The target is a YARHG domain-containing protein from an unclassified Hyphomicrobium, and the binder is a nanobody; each is numbered straight along the chain shown.

Target sequence: MKRAFYVVVALAFAGPAMAGDEDPARLCFEDVGCVQNRVIARADAERLGCDQLWTVRNGIFAARGYCFHTERGKQEFGNDGCRYPVQEDVPLNDFERANIRIIQSIEKRRGC

Starting nanobody: EVQLVESGGGLVQAGDSLRLSCTASGRTFSISLVAWFRQAPGKEREFVSVIRRSDGSTDYADSVRGRFSISADSAKNTVYLQMNSLKPEDTAVYYCAVRYYWIPGQQRSPPGYRHWGQGTQVTVSS

The two are predicted to dock like this:
């Protein structure tokens, strides 16, 4: 008599590892996607609230090593390992600059 | 707007296993990372493990790597921490926490984890 036996495969003890020091920083948000290598769709950013818009915009500076001076920035991102105390010195690429402009235009229109 | 409820803690013997659950409710679509932290009496809160919602990738503190496994069931909005080969030094309150973004290299740091659960006690006796 043949017994059908399902062997439940044990849980994977190690899933795929997160990117570490070997990979470039990749800042990505579930709602707008990755912001360092593409321009986000304005329609996606329009669905974000003011707090989320602030987080995406300042996340771009954080990923590039900005040293926050505001309590909100320090509490949200921390300053461990930061490099640039002056925001204008932060080395942003063209995608990051475009995404900041999109987010800022929405923040301004909403009065965030 | 997101609420997190941990469960599954308890008192166990060294060498035993436990599975913790963290169930998220409310506005969960924007969650990027779900992490476990723990805090033993008189110690700082420390990173345990994290999973990224979009691709299932994980990270572990060295002290738990190979013994603990983090996984997700997106249909239930639940993240699990399977804790095997438990040791007395694993005794702590375990907290789940969520972050809405991922910056590689910063996933282990408490800043940026926007919402925290109430914690669940794990006690491992000798």
């Amino acid at each position: 008599m043949k017994r059908a036996f399902y062997v439940v495969v044990a849980l994977a003890f190690a899933g795929p590892a997160m990117a570490g020091d070997e990979d470039p920083a990749r800042l990505c948000f579930e709602d707008v996607g990755c912001v360092q290598n593409r321009v986000i769709a304005r329609a996606d950013a329009e669905r974000l609230g003011c707090d989320q818009l602030w987080t995406v915009r300042n996340g771009i500076f954080a990923a590039r090593g900005y040293c926050f001076h505001t309590e909100r920035g320090k509490q949200e991102f921390g300053n461990d390992g930061c490099r640039y105390p002056v925001q204008e010195d932060v080395p942003l690429n063209d995608f990051e600059r475009a995404n900041i402009r999109i987010i800022q235009s929405i923040e301004k229109r909403r009065g965030c | 707007e997101v609420q997190l409820v941990e469960s599954g803690g308890g008192l166990v013997q060294a060498g035993d296993s436990l599975r913790l659950s963290c169930t998220a409710s409310g506005r969960t679509f924007s969650i990027s990372l779900v992490a476990w932290f723990r805090q033993a009496p008189g110690k700082e809160r420390e990173f345990v493990s994290v999973i990224r919602r979009s691709d299932g990738s994980t990270d572990y503190a060295d002290s738990v790597r190979g013994r603990f496994s983090i996984s997700a069931d997106s249909a239930k909005n639940t993240v699990y921490l399977q804790m095997n080969s438990l040791k007395p030094e694993d005794t702590a309150v375990y907290y789940c926490a969520v972050r809405y973004y991922w910056i590689p290299g910063q996933q282990r740091s408490p800043p940026g984890y926007r919402h925290w659960g109430q914690g669940t006690q794990v006690t491992v006796s000798s």

Nothing here was measured: the structures and the effects of every mutation are computed predictions.

The first round made two mutations in the binder's CDR3 loop: P to E at position 104 and Q to W at position 107. P104 had rested against the target's A25 and R26, and Q107 against its M18. The interaction made by the double variant was predicted to be far stronger than that of the starting design, so it became the current lead. E104 now lay along the target's R26 and shared a backbone-to-backbone H-bond with it, while W107 found no lasting partner. The binding pose also shifted. An acidic side chain beside a basic one is a plausible reason, though the two mutations were not separated.

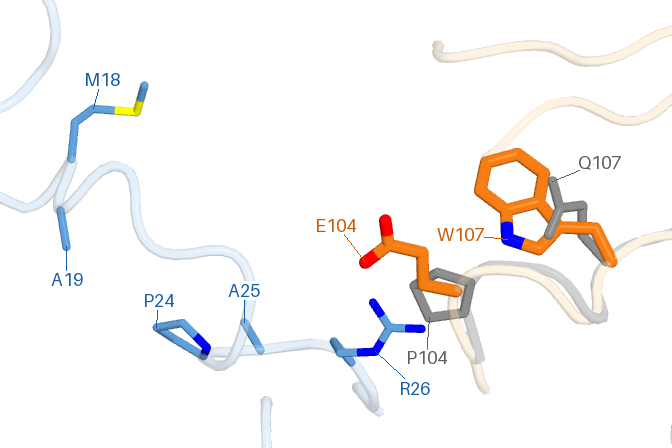
P104E and Q107W in close-up, with the old side chains in gray, the new ones in orange and the target's M18, A19, P24, A25 and R26 in blue. Here and below, any dashes link polar atoms that lie close in one sampled model; some don't hold up in repeat predictions, and the text doesn't count them.

The next round changed four CDR3 positions: W to D at position 102, I to M at 103, Q to L at 106 and W to Q at 107. In the current lead, W102 touched the target's R26 and C28 and I103 sat among L27, A63 and F77. Q106 only grazed A62 and F77, and W107 had no steady contact. With these mutations in place, the target was predicted to be engaged far worse than by the current lead, which stayed. The model gave no pose reliable enough to read contacts from, so the result cannot be pinned on any one of the four.

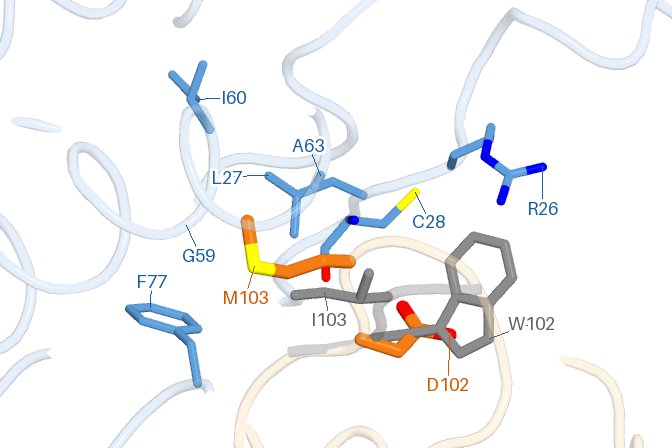
Close-up of I103M and W102D, the variant laid onto the earlier design's pose, with the target's R26, L27, C28, G59, I60, A63 and F77.

Then came a single mutation, G to E at position 112, late in CDR3. G112 had shared a backbone-to-backbone H-bond with the target's E76. The G112E variant looked, by prediction, like a worse binder than the current lead, and was set aside. E112 had no steady contact, the pose moved, and the neighboring Y101 lost its H-bonds to E76. New contacts from the binder's R27 to T55 and E76 did not make up for this. Glycine has no side chain, so the likely problem was the added bulk.

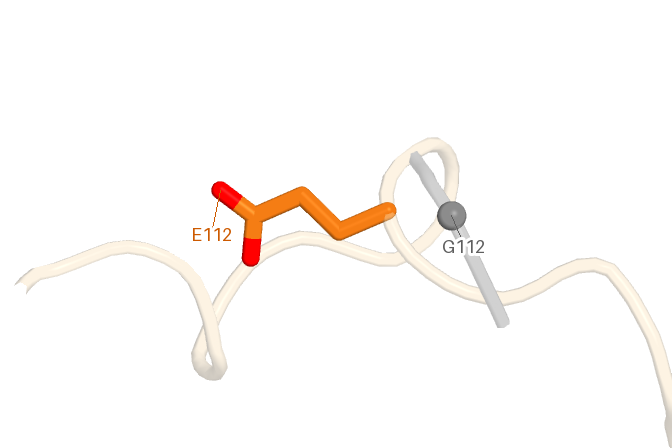
Close-up of G112E, the old binder laid onto the new pose, with no target residue close enough to be drawn.

Position 103 was mutated next, from I to V. I103 lay in a greasy patch formed by the target's L27, A63 and F77. The interaction made by the I103V variant was predicted to lose a great deal of strength against the current lead, which was kept. No trustworthy pose came with it, so the contacts explain nothing directly. Valine is just as hydrophobic in kind but slightly smaller, which suggests that the patch is sensitive to how well it is filled.

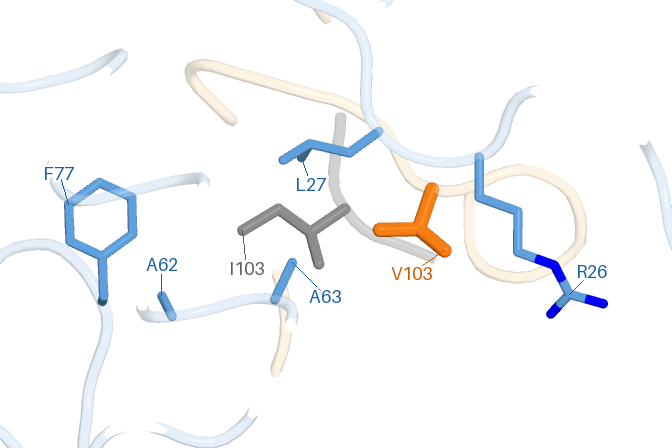
Close-up of I103V with the target's R26, L27, A62, A63 and F77.

Position 112 came up again, this time G to R, with the same backbone H-bond to the target's E76 at stake. With G112R in place, the target was predicted to be engaged worse than by the current lead, which remained. R112 merely brushed F77, and Y101 again lost its H-bonds to E76 as the pose shifted. Since a basic side chain fared no better here than an acidic one, size seems a likelier cause than charge.

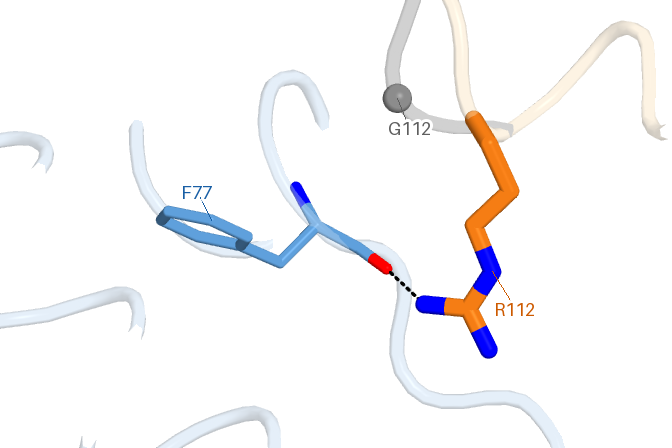
Close-up of G112R, the old binder laid onto the new pose, with the target's F77.

In CDR1, the mutation was S to T at position 30, where S30 made an H-bond to the target's D31. The S30T variant looked, by prediction, like a worse binder than the current lead, and was not carried forward. T30 kept that H-bond and also leaned on E30, but the binder's R53 lost its salt bridge with E30. Threonine's extra methyl group may have crowded this spot.

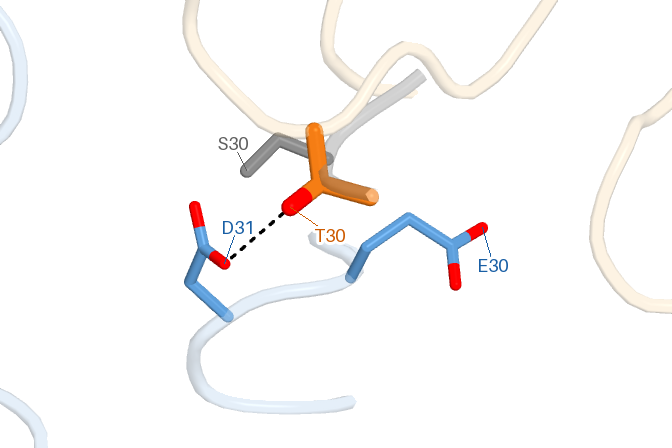
Close-up of S30T with the target's E30 and D31.

Four mutations followed together: R to H at position 53 in CDR2, and E to Q at 104, P to D at 111 and G to R at 112 in CDR3. R53 had a salt bridge with the target's E30, E104 worked against R26, P111 lay against F77 and G78, and G112 held its backbone H-bond to E76. The interaction made by this variant was predicted to lose strength against the current lead, which stayed in place. H53 kept an H-bond to E30, and Q104 reached the backbone of G20 and D23, but D111 and R112 had no steady contact. Y101 again lost its H-bonds to E76. G112R alone had brought the same loss, so it may have contributed, but the other three cannot be judged.

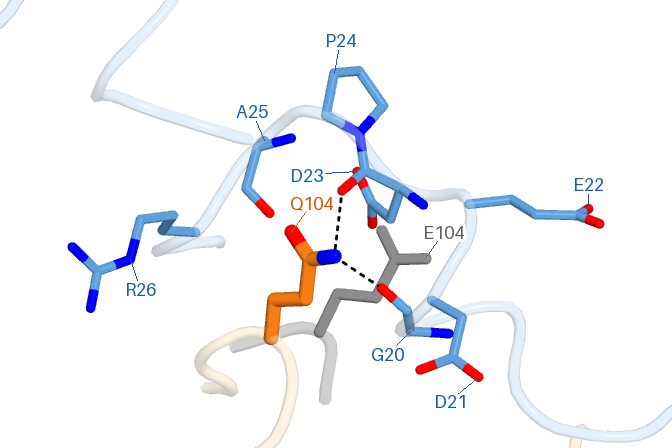
Close-up of E104Q, the old binder laid onto the new pose, with the target's G20, D21, E22, D23, P24, A25 and R26.

The following round was Q to R at position 106 in CDR3, where Q106 only skimmed the target's A62 and F77. With Q106R in place, the target was predicted to be engaged better than by the current lead, and the variant took over that role. The R106 side chain made H-bonds to the backbone of both A62 and F77. Arginine's greater length and several N-H groups probably made this reach possible.

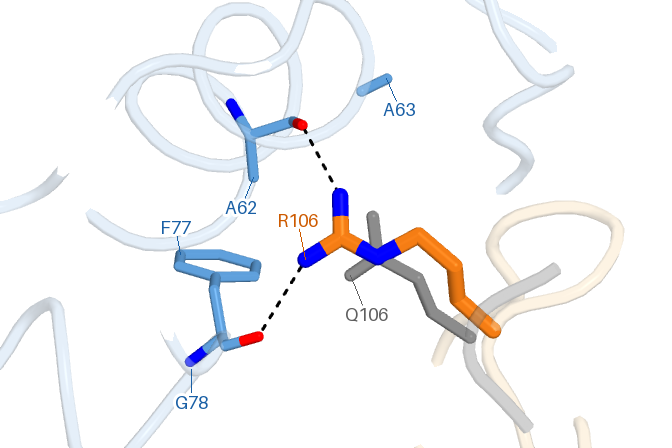
Close-up of Q106R with the target's A62, A63, F77 and G78.

W to D at position 102 now returned, this time alone. W102 lay against the target's R26 and C28 and shared a backbone-to-backbone H-bond with C28. The W102D variant looked, by prediction, like a better binder than the current lead, and replaced it. D102 kept the backbone H-bond and added a salt bridge with R26, opposite charges being the likely gain. Nearby, Y101 picked up L27, I103 picked up A62 and E104 picked up P24. The earlier failure of the four-mutation variant containing W102D therefore probably lay with its other changes.

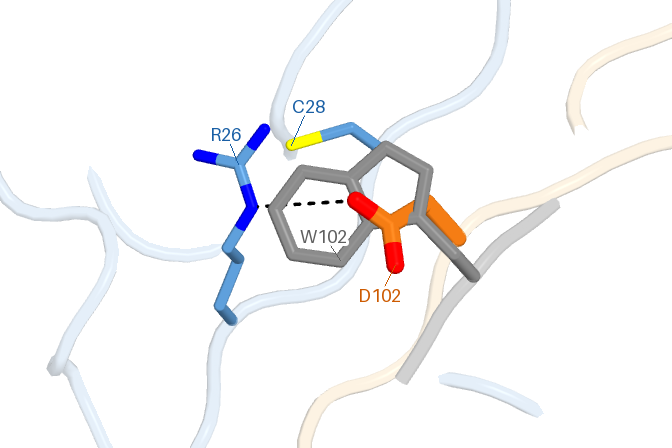
Close-up of W102D, the old binder laid onto the new pose, with the target's R26 and C28.

Two lightly engaged positions were changed next: F to L at position 29 in CDR1 and D to N at position 55 in CDR2. F29 grazed the target's E30 and D31, and D55 grazed P16. The interaction made by this variant was predicted to keep the strength of the current lead, which stayed as it was. L29 still touched E30 lightly and N55 still touched P16, though P111 lost its contact with G78. Side chains that contribute little can probably be exchanged at little cost.

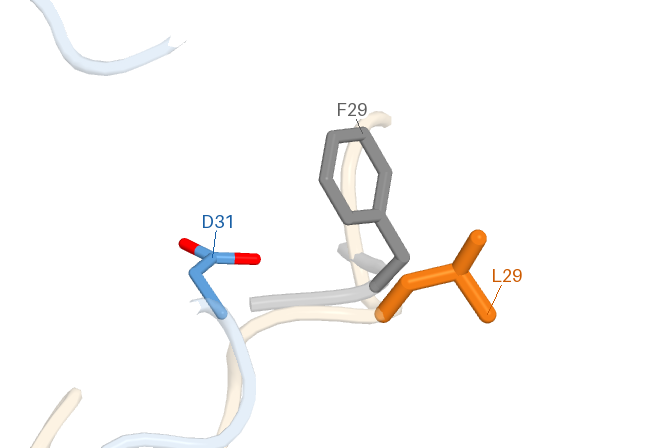
Close-up of F29L with the target's D31.

Another group of four came next: S to T at position 57 in CDR2, with D to W at 102, E to P at 104 and P to G at 111 in CDR3. S57 touched the target's P16, D102 and E104 both engaged R26, and P111 lay against F77 and G78. With these mutations in place, the target was predicted to be engaged far worse than by the current lead, which was retained. T57 lost its steady contact, and W102, P104 and G111 made only passing ones. Y101 also lost contacts with E76. The removal of two acidic side chains near R26 fits the drop, but the mixture does not prove it.

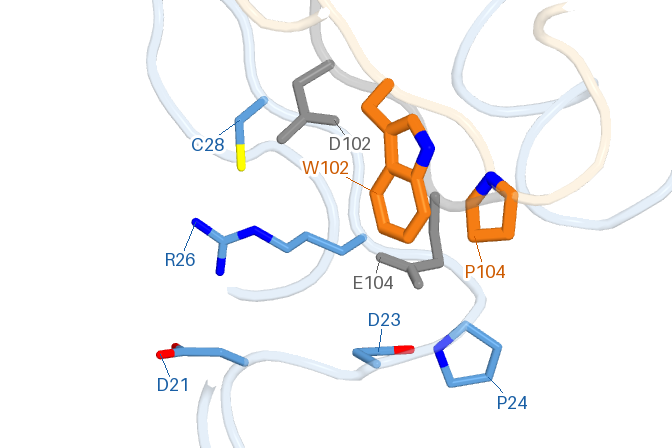
Close-up of E104P and D102W with the target's D21, D23, P24, R26 and C28.

Back in CDR1, the mutation was S to T at position 32, where S32 lightly touched the target's C28 and E30. The S32T variant looked, by prediction, like neither a better nor a worse binder than the current lead, which was left unchanged. T32 touched the same residues and F29 just as lightly. The binder's F29 gained D31, while P111 lost F77 and G78. Serine and threonine are close in chemistry, which may be why so little changed.

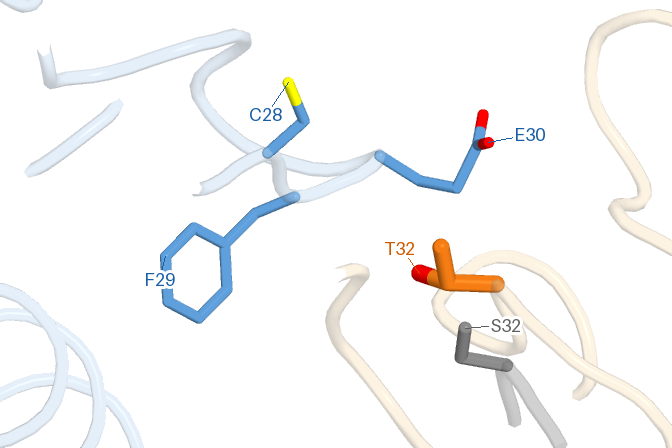
Close-up of S32T with the target's C28, F29 and E30.

Two arginines were then replaced: R to L at position 52 in CDR2 and R to Y at position 114 in CDR3. R52 sat near the target's R26, a like charge, while R114 made salt bridges with D51 and E76 and an H-bond to T55. The interaction made by this variant was predicted to lose much of its strength against the current lead, which held. L52 had no steady contact, and Y114 only lay against E76. Neutral tyrosine cannot form the lost salt bridges, a likely cause, although R52L was never tested apart.

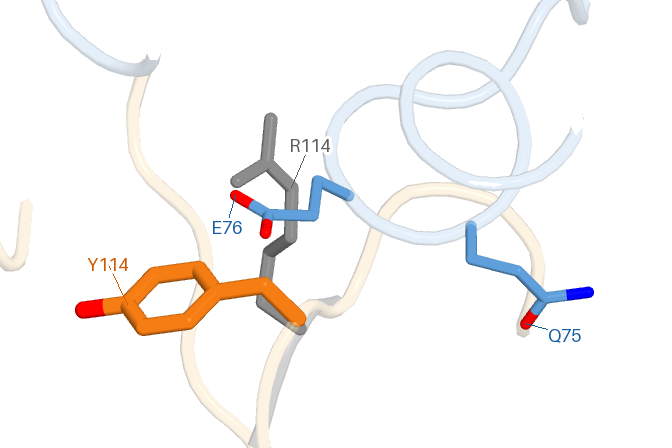
Close-up of R114Y, the old binder laid onto the new pose, with the target's Q75 and E76.

Position 29 in CDR1 was revisited with F to H, F29 still making light contact with the target's E30 and D31. With F29H in place, the target was predicted to be engaged as well as by the current lead, which was kept. H29 touched the same two residues just as lightly, so there was probably little to win or lose.

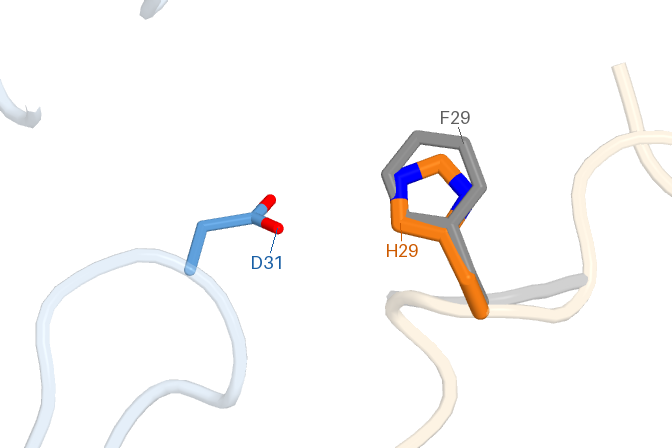
Close-up of F29H with the target's D31.

The next mutation was P to S at position 111 in CDR3, where P111 lay against the target's F77 and G78. The P111S variant looked, by prediction, like neither a better nor a worse binder than the current lead, which stayed. The S111 side chain made an H-bond to the backbone of Q75 instead, a polar contact that may have offset the lost packing.

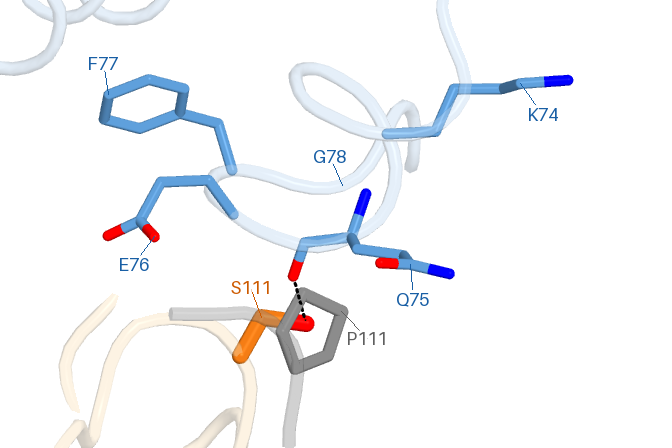
Close-up of P111S with the target's K74, Q75, E76, F77 and G78.

Two CDR3 mutations then came together: I to Y at position 103 and P to Q at position 111. I103 was nestled among the target's L27, A62 and A63, and P111 touched F77 and G78. The interaction made by this variant was predicted to be far weaker than that of the current lead, which was not replaced. No dependable pose emerged, so the contacts give no explanation. Tyrosine may simply be too large for the patch that held I103.

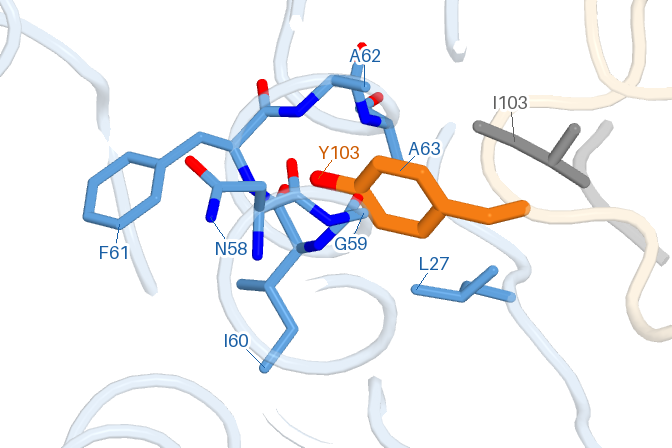
Close-up of I103Y, the variant laid onto the earlier design's pose, with the target's L27, N58, G59, I60, F61, A62 and A63.

Position 111 was mutated once more, from P to A, with the same contacts to the target's F77 and G78 at stake. With P111A in place, the target was predicted to be engaged as well as by the current lead, which remained. A111 made only glancing contact with Q75, E76 and F77. The position seems to tolerate small side chains.

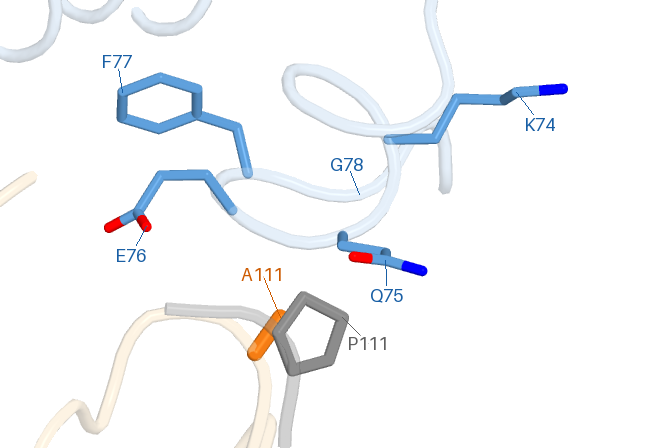
Close-up of P111A with the target's K74, Q75, E76, F77 and G78.

At position 103 the change was now I to N, against the same patch of L27, A62 and A63 on the target. The I103N variant looked, by prediction, like a far worse binder than the current lead, and was dropped. Again there was no pose to rely on. A polar side chain is a likely mismatch for hydrophobic surroundings.

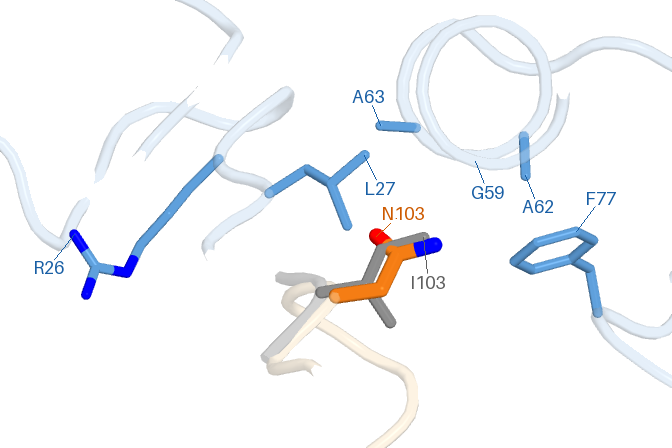
Close-up of I103N, the variant laid onto the earlier design's pose, with the target's R26, L27, G59, A62, A63 and F77.

The last round joined F to H at position 29 and S to T at 32 in CDR1 with Y to H at 101 and P to S at 111 in CDR3. H29, T32 and S111 were already familiar as single changes. Y101 was broadly engaged, touching the target's L27, F29, T55, E76 and F77 and making H-bonds to E76. The interaction made by this variant was predicted to gain strength over the current lead, and it took its place. H101 gave up L27 and T55 but kept F29, F77 and the H-bonds to E76, perhaps because histidine is also aromatic and polar. T32 gained an H-bond to the backbone of E30, and the binder's S30, R53 and S54 gained contacts with Q52 or E30. R106 lost its H-bond to F77, and G112 lost its own to E76. The three other mutations had each been neutral alone, so Y101H or the combination may be responsible; the round cannot say which.

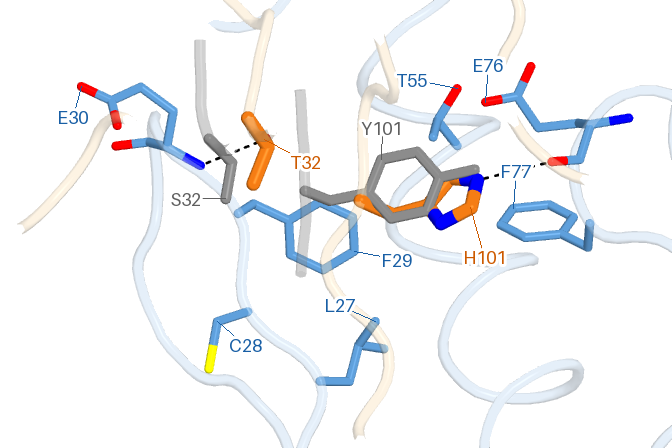
Close-up of Y101H and S32T with the target's L27, C28, F29, E30, T55, E76 and F77.

This last variant was the best overall, predicted to bind far better than the starting design. It carries F29H, S32T, Y101H, W102D, P104E, Q106R, Q107W and P111S.

Final nanobody: EVQLVESGGGLVQAGDSLRLSCTASGRTHSITLVAWFRQAPGKEREFVSVIRRSDGSTDYADSVRGRFSISADSAKNTVYLQMNSLKPEDTAVYYCAVRYHDIEGRWRSPSGYRHWGQGTQVTVSS

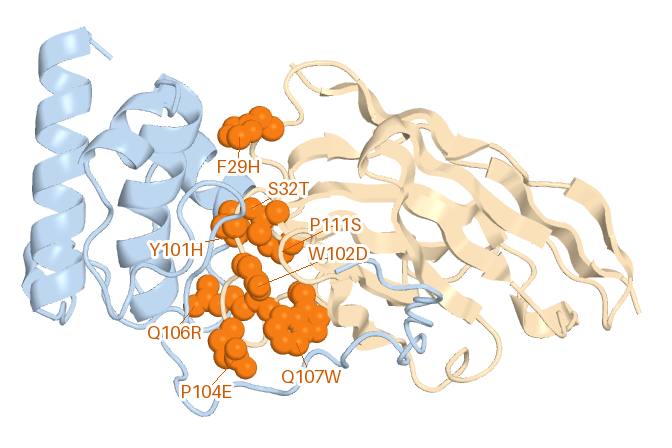
The whole final complex, with the target in pale blue, the binder in pale orange and the side chains that differ from the start as orange spheres.

What the predictions favor for this target is a CDR3 that combines one well-fitted hydrophobic side chain with charges placed opposite the target's own. Position 103 calls for isoleucine: valine and asparagine each failed badly alone, and methionine and tyrosine failed in company. Positions 102 and 104 favor acids facing the target's R26, with the evidence clearest for D102, which was tested alone. Position 106 suits a long arginine that can reach the target's backbone near A62. R114 is best kept for its salt bridges with D51 and E76, though its only replacement came alongside R52L.

Position 101 favors an aromatic side chain that can also form H-bonds to E76; histidine did well there, but only in a group. Position 112 is best left as glycine, since both charged replacements lowered the prediction, even though its backbone H-bond proved dispensable in the final design. In CDR1, S30 is better than threonine, while positions 29 and 32 accept modest changes. Position 111 accepts serine or alanine. W107 touches M18 in the final model, but its own value was never isolated. The main things to avoid are bulk at 112, any departure from isoleucine at 103, and the loss of acidic side chains near R26.